The target is a bacterial ribonuclease P protein component: MSFKFSRARRIRTRTEFQYIYEHGRLYKDEYFRIFYVRTDPTEPGRLGLSISKKLGKAHVRNRLKRLIREGFRTHPELTAGLEMIVQPRSEALTLTSTQFSQRFVAALTALRAR

The starting minibinder is: PPPPPEEDGEEDEDFESPREFILEMLREFLRDRKEGNNPNNGNRFEFYNADGELEASLSEEEFLEILLYLLERMLAKEEEEEEQ

A model of the two together, with the target as the first chain:
């Protein structure tokens, strides 16, 4: 209850998107593009999803959203202190759900080592 | 002989930079309007907290405003750097 309602986690404005985009760094691999900024490492992470309509119809895009949300939620050790916008690339459509989640965790691991 | 490690052929629409991201999103916005799509039926950008709970969603119009603002910011930044 307490940490779920922190002010930083309730930012729901376009200003946050603008900030990440103007001041963030880009991580890119075969399956993901991730724009991210570092915040206070003791704060939980925050996830933005940007999924192009070119990737498919709503149910295809919703599947990708769920997989990214689940990978983000279940790996706080990789996402704490980061605010990010995740864009799956079209190559990600060929992955099974297990492969997708593994590749997403790998991307988070790689960008964090920077 | 082809160039180096990054294969950029059919994947040129993938974004390498904020500028390329902004331009592609504007292109998608214009395409949707030409096809007569309902603006509320277009792409929406969503923000989630660490627990996976939705915190915000952007309409197409809100997204367009952000893109235009970011373009203005990039142009102003380029002008400042020309003072070097």
């Amino acid at each position: 209850m307490s940490f779920k309602f922190s002010r930083a986690r309730r930012i729901r404005t376009r200003t946050e998107f603008q900030y990440i985009y103007e001041h963030g760094r880009l991580y890119k691999d075969e399956y993901f593009r991730i724009f991210y900024v570092r915040t206070d490492p003791t704060e939980p992470g925050r996830l933005g999803l940007s999924i192009s309509k070119k990737l498919g119809k709503a149910h295809v895009r919703n599947r990708l959203k769920r997989l990214i949300r689940e990978g983000f939620r279940t790996h706080p050790e990789l996402t704490a202190g980061l605010e990010m916008i995740v864009q799956p690339r079209s190559e990600a459509l060929t992955l099974t759900s297990t492969q997708f989640s593994q590749r997403f965790v790998a991307a988070l691991t790689a960008l964090r080592a920077r | 002989p082809p160039p180096p490690p990054e294969e950029d052929g059919e994947e040129d629409e993938d974004f390498e930079s904020p500028r390329e991201f902004i331009l592609e999103m504007l292109r998608e916005f214009l395409r949707d309007r030409k096809e007569g799509n309902n603006p509320n039926n277009g792409n929406r950008f969503e923000f989630y907290n660490a627990d996976g709970e939705l915190e915000a969603s952007l309409s197409e119009e809100e997204f367009l405003e952000i893109l235009l603002y970011l373009l203005e910011r990039m142009l102003a930044k380029e002008e400042e750097e020309e003072e070097q």

All structures and effects here come from prediction, not measurement, and real binding may differ.

Q: Binder D14 has no stable contact, while F21 rests against the target's Y21 and F35. Is D14Q+F21W predicted to be favourable or unfavourable for binding?

A: Neither; it looks neutral. Q14 meets target Y27 and forms a backbone hydrogen bond with K28, and W21 adds packing and a hydrogen bond to target Q87. Losing the contact between binder Y48's side chain and target L47 may offset this. The starting design remains the current lead.

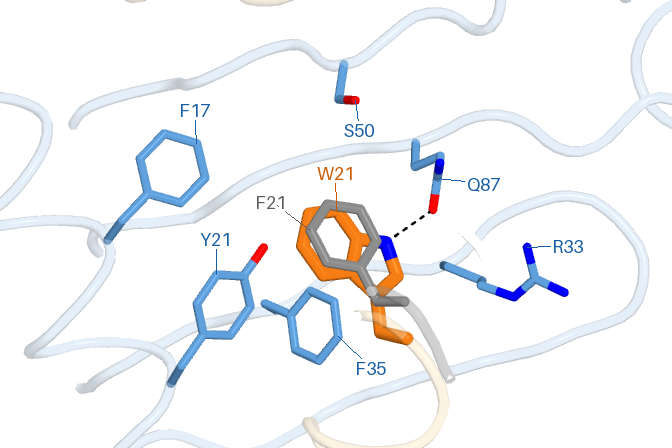
F21W beside target Y21, F35 and Q87, with the old side chain gray, the new one orange and target residues blue. Only one of the repeated predictions is pictured each time, with dashes for its possible hydrogen bonds; some don't hold up in repeat predictions, and the text doesn't count them.

Q: Neither binder E53 nor E62 touches the target consistently. Would predicted binding be better or worse after E53M+E62M?

A: Worse, apparently. The candidate cannot be placed reliably. The contacts do not explain this, though removing negative charge may matter beside a target rich in arginine and lysine.

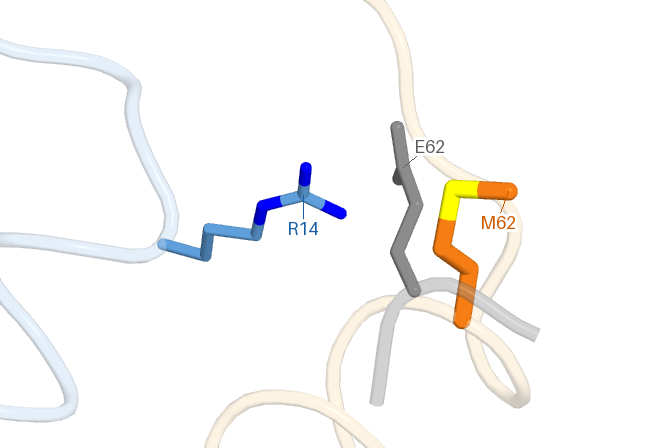
E62M near target R14, overlaid on the earlier pose.

Q: Binder Y48 pairs backbones with target L47 and lies against L47, L49 and R69. Binder L70 contacts target F17, Q18 and Y21. True or false: Y48F+L70F would boost predicted affinity.

A: False; predicted affinity goes down, and the binding position becomes uncertain. The lost hydroxyl or the bulkier residue at 70 could be responsible.

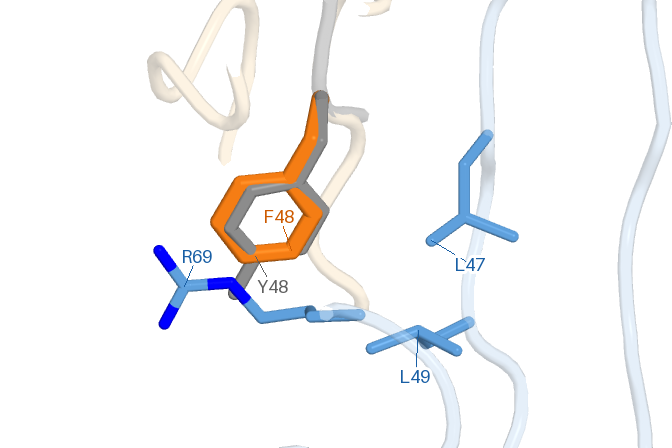
Y48F with target L47, L49 and R69.

Q: Binder E55 forms a salt bridge with target R46, and binder L70 sits against target F17, Q18 and Y21. Does modelled binding survive E55K+L70F intact?

A: No, it weakens, with no dependable arrangement. Lysine cannot keep the bridge to an arginine, although L70F may also contribute.

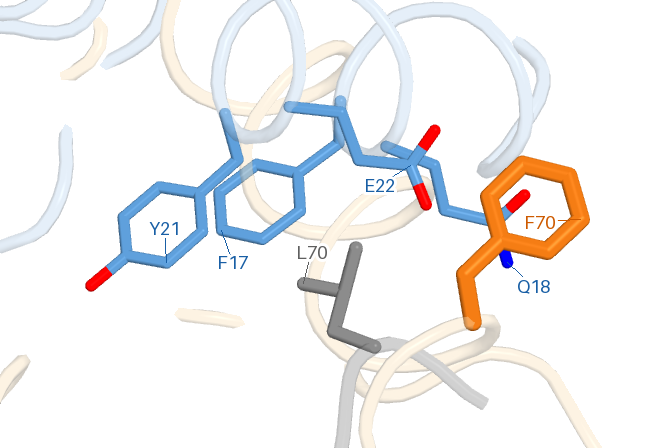
L70F near target F17, Q18 and Y21, overlaid on the earlier pose.

Q: Binder E28 hydrogen-bonds to target S52, and binder G52 grazes target R69 and R73. Is predicted binding preserved in E28T+G52H?

A: No, it is reduced, and the docking is unclear. Threonine may be too short for the hydrogen bond, or histidine may strain the glycine's loop.

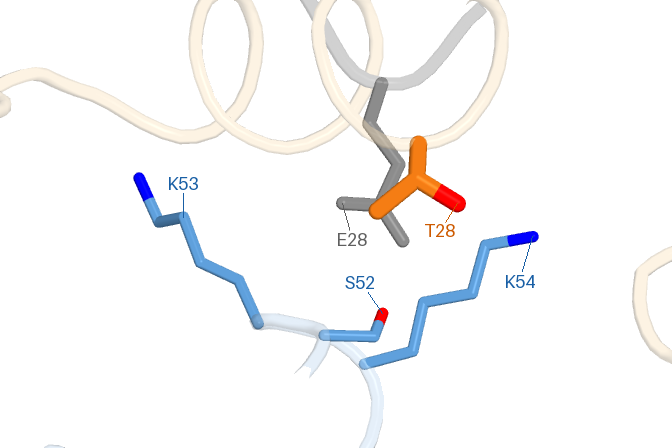
E28T near target S52, K53 and K54, overlaid on the earlier pose.

Q: Binder F21 contacts target Y21 and F35. Binder E46 pairs backbones with target L49 and salt-bridges K65, while binder E13 and L58 lack stable contacts. Is E13D+F21L+E46V+L58I expected to be favourable or unfavourable?

A: Unfavourable. No convincing complex emerges. Losing an aromatic ring and a salt bridge could each hurt.

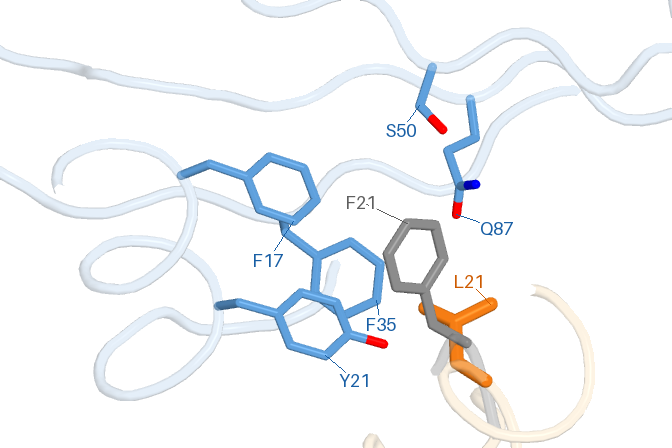
F21L near target Y21 and F35, overlaid on the earlier pose.

Q: Binder E16 salt-bridges target K28, N49 brushes target G45 and F72, A50 bonds to target G45 through the backbone, and L58 has no regular partner. Would predicted binding be better or worse after E16D+N49S+A50M+L58D?

A: Worse, with no trustworthy placement. Disturbing the loop after the binder's first strand is one possible cause among several.

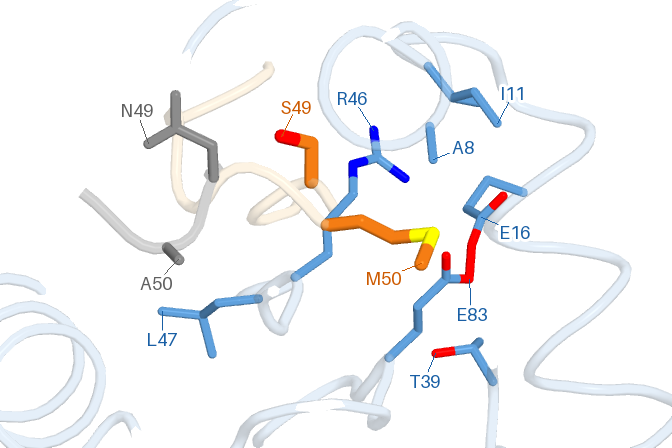
A50M and N49S near target R46 and L47, overlaid on the earlier pose.

Q: Binder F21 lies against target Y21 and F35, while binder G42 has no lasting contact. True or false: F21Q+G42Y would raise predicted affinity.

A: False; predicted affinity falls, and the model cannot settle on a position. With the leucine and tryptophan candidates, this suggests that binder position 21 prefers an aromatic ring, though it never changes alone.

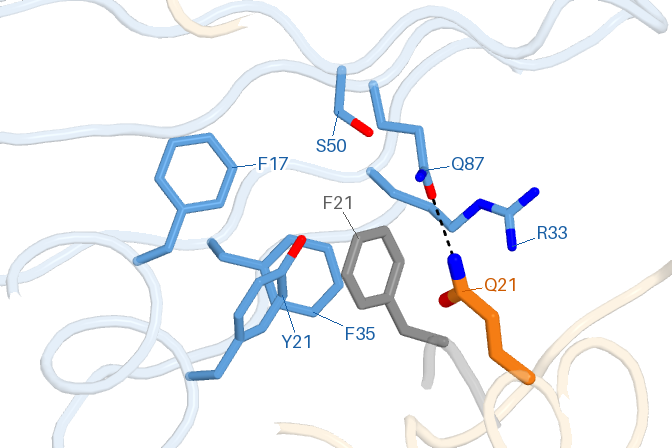
F21Q with target Y21, F35 and Q87.

Q: Binder A50 makes a backbone bond with target G45, and binder L70 touches target F17, Q18 and Y21. Does modelled binding survive A50H+L70H intact?

A: No, it weakens, leaving the complex ill-defined. Either histidine might fit poorly where a smaller, nonpolar side chain sat.

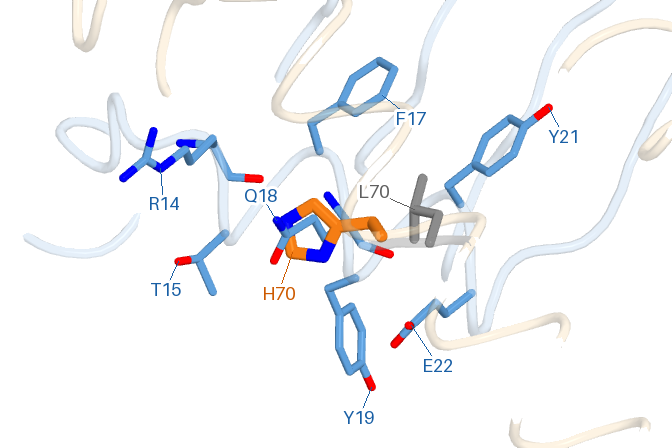
L70H near target F17, Q18 and Y21, overlaid on the earlier pose.

Q: Binder E11 has no consistent partner, and E55 salt-bridges target R46. Is predicted binding preserved in E11D+E55I?

A: No, it is reduced, and the placement is doubtful. Like lysine earlier, isoleucine removes the acid facing target R46, a plausible shared cause. The starting design is still the current lead.

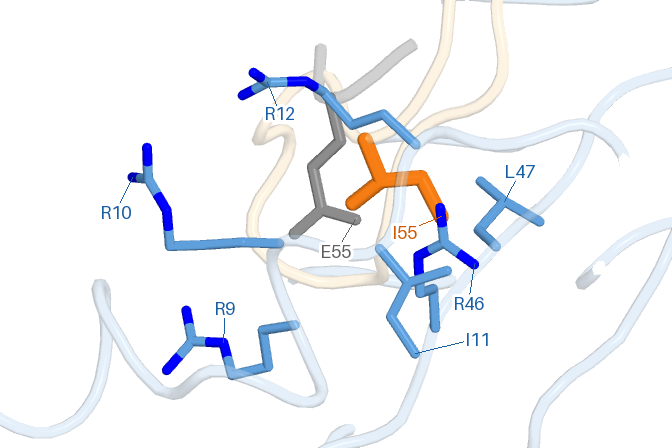
E55I near target R46, overlaid on the earlier pose.

Q: Binder P18 touches target Y21, F45 touches target S50, F63 touches target F17, and E53 has no stable contact. Is P18K+F45L+E53Q+F63T predicted to be favourable or unfavourable?

A: Favourable, and this becomes the current lead. The binder shifts position. K18 hydrogen-bonds to the backbone of target E22 and G24 and lies against F35. L45 touches target F17 as well as S50, T63 still meets target F17, and Q53 stays unengaged. Lysine's reach and smaller side chains around target F17 may improve the fit, but no single change can take the credit.

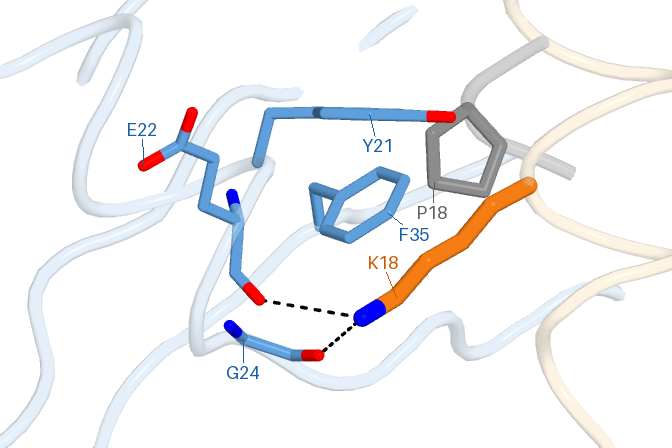
P18K with target Y21, E22, G24 and F35.

Q: Binder Y48 still pairs with target L47 and contacts L47, L49 and R69, while binder L70 now rests on target Y21 and E22. Would predicted binding be better or worse after Y48L+L70Y?

A: Worse, apparently, and no reliable complex forms in the model. Both replacements of binder Y48 come with a ring at 70, so their effects cannot be separated.

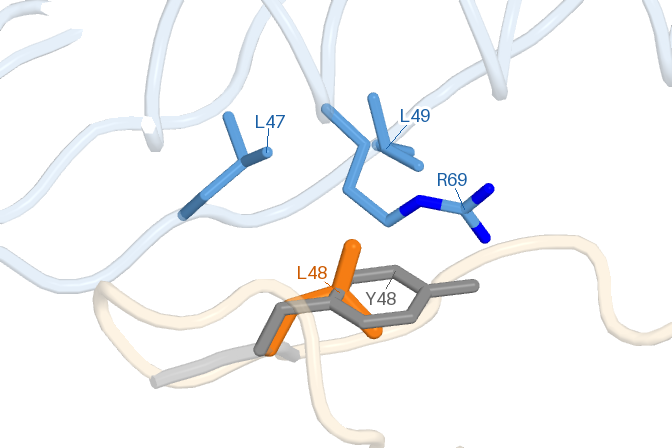
Y48L with target L47, L49 and R69.

Q: Binder S57 lacks a regular contact, and L70 meets target Y21 and E22. True or false: S57N+L70Y would boost predicted affinity.

A: False; predicted affinity goes down. Yet Y70 keeps its neighbours and hydrogen-bonds to target E22 and the Q18 backbone, while N57 grazes target R10. Binder Y69 loses target Q18, but the contacts do not clearly explain the decline. Every candidate with a ring at 70 fares worse, hinting that leucine fits better.

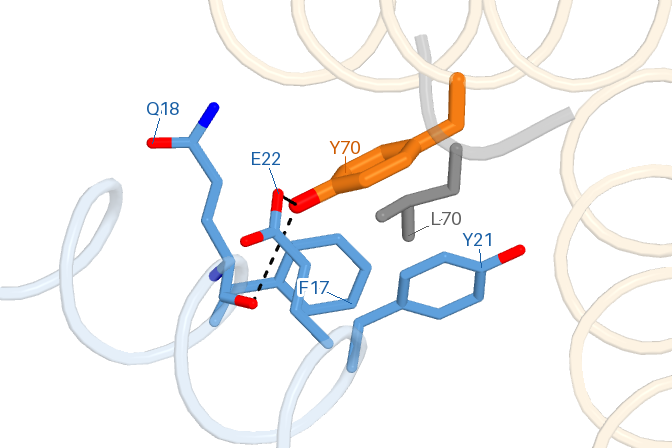
L70Y with target Q18, Y21 and E22.

Q: Binder F47 contacts target T13, F17, R46, G48 and I85, while binder S57 has no stable partner. Does modelled binding survive F47M+S57G intact?

A: Yes, and it improves, giving a new current lead. M47 keeps target F17, R46 and G48, and G57 skims target F5 and R10. Binder A56 gains target F5 and R9, and binder I66 gains target Y21. Flexible methionine and tiny glycine may together let the strands settle closer.

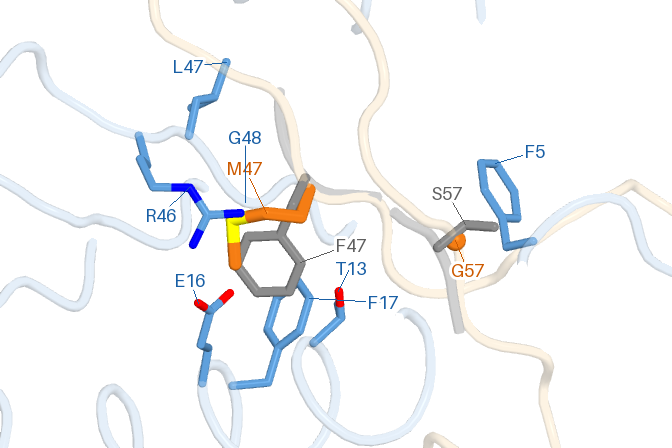
F47M and S57G with target F5, F17, R46 and G48.

Q: Binder D14 now salt-bridges target R25, and binder F21 contacts target Y21, R33, F35 and Q87. Is predicted binding preserved when D14Q+F21W is made in this background?

A: Preserved and improved, so the pair joins the current lead. Q14 lies against target R25 and L26 and hydrogen-bonds to the L26 backbone. W21 keeps target Y21, R33 and F35 and hydrogen-bonds to Q87, as phenylalanine cannot. The same pair looked neutral earlier, so its benefit probably depends on the intervening changes.

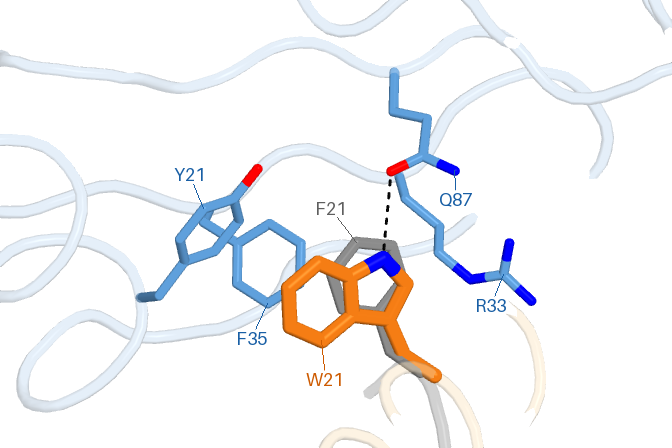
F21W with target Y21, R33, F35 and Q87.

Q: Binder L54 has no consistent contact, and A56 rests on target R9 and T13. Is L54P+A56G expected to be favourable or unfavourable?

A: Favourable, and it becomes the current lead. P54 meets target F3, while G56 only brushes target F5, R9 and T13. Proline may steady the loop while glycine makes room beside it.

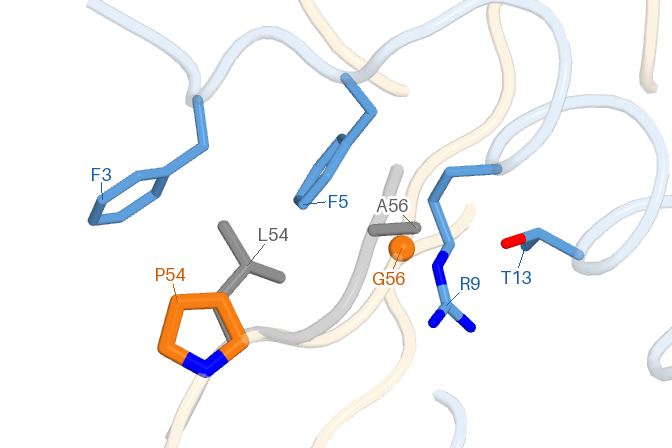
A56G and L54P with target F3, F5, R9 and T13.

This candidate is the best overall, with a confidently modelled interface and far better predicted binding than the start. It carries D14Q+P18K+F21W+F45L+F47M+E53Q+L54P+A56G+S57G+F63T.

Its sequence is: PPPPPEEDGEEDEQFESKREWILEMLREFLRDRKEGNNPNNGNRLEMYNADGQPEGGLSEEETLEILLYLLERMLAKEEEEEEQ

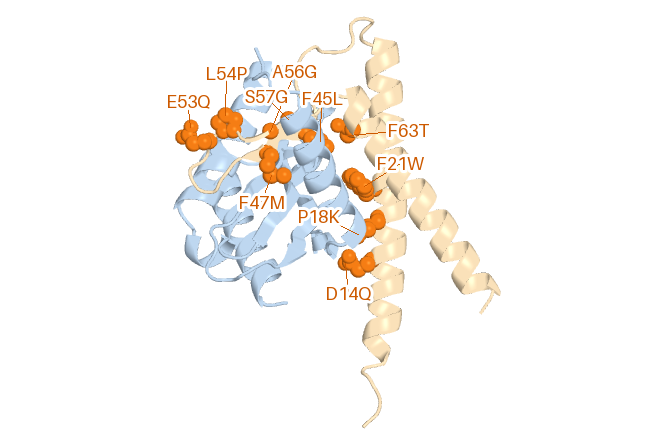
The final complex, with the target pale blue, the binder pale orange and changed side chains as orange spheres.

The predictions favour a binder strand, E46 through A50, that pairs with the backbone of target L49, L47 and G45, with binder Y48 against target L49 and R69. Target F17 suits flexible, nonpolar neighbours such as binder L45 and M47. The target's Y21 and F35 patch favours an aromatic at binder 21, with tryptophan also bonding to target Q87, while long polar side chains at binder 14 and 18 reach exposed target backbone. Binder acids E46, E55, E62 and E65 complement target K65, R46, R10 and R14, and proline at 54 with glycines at 56 and 57 suits the target's N-terminal region.

The predictions disfavour rings at binder 70, larger residues at 50, non-aromatics at 21, and replacing Y48 or the acids at 28, 46, 55 and 62. Because every candidate combines changes, each of these preferences remains an inference.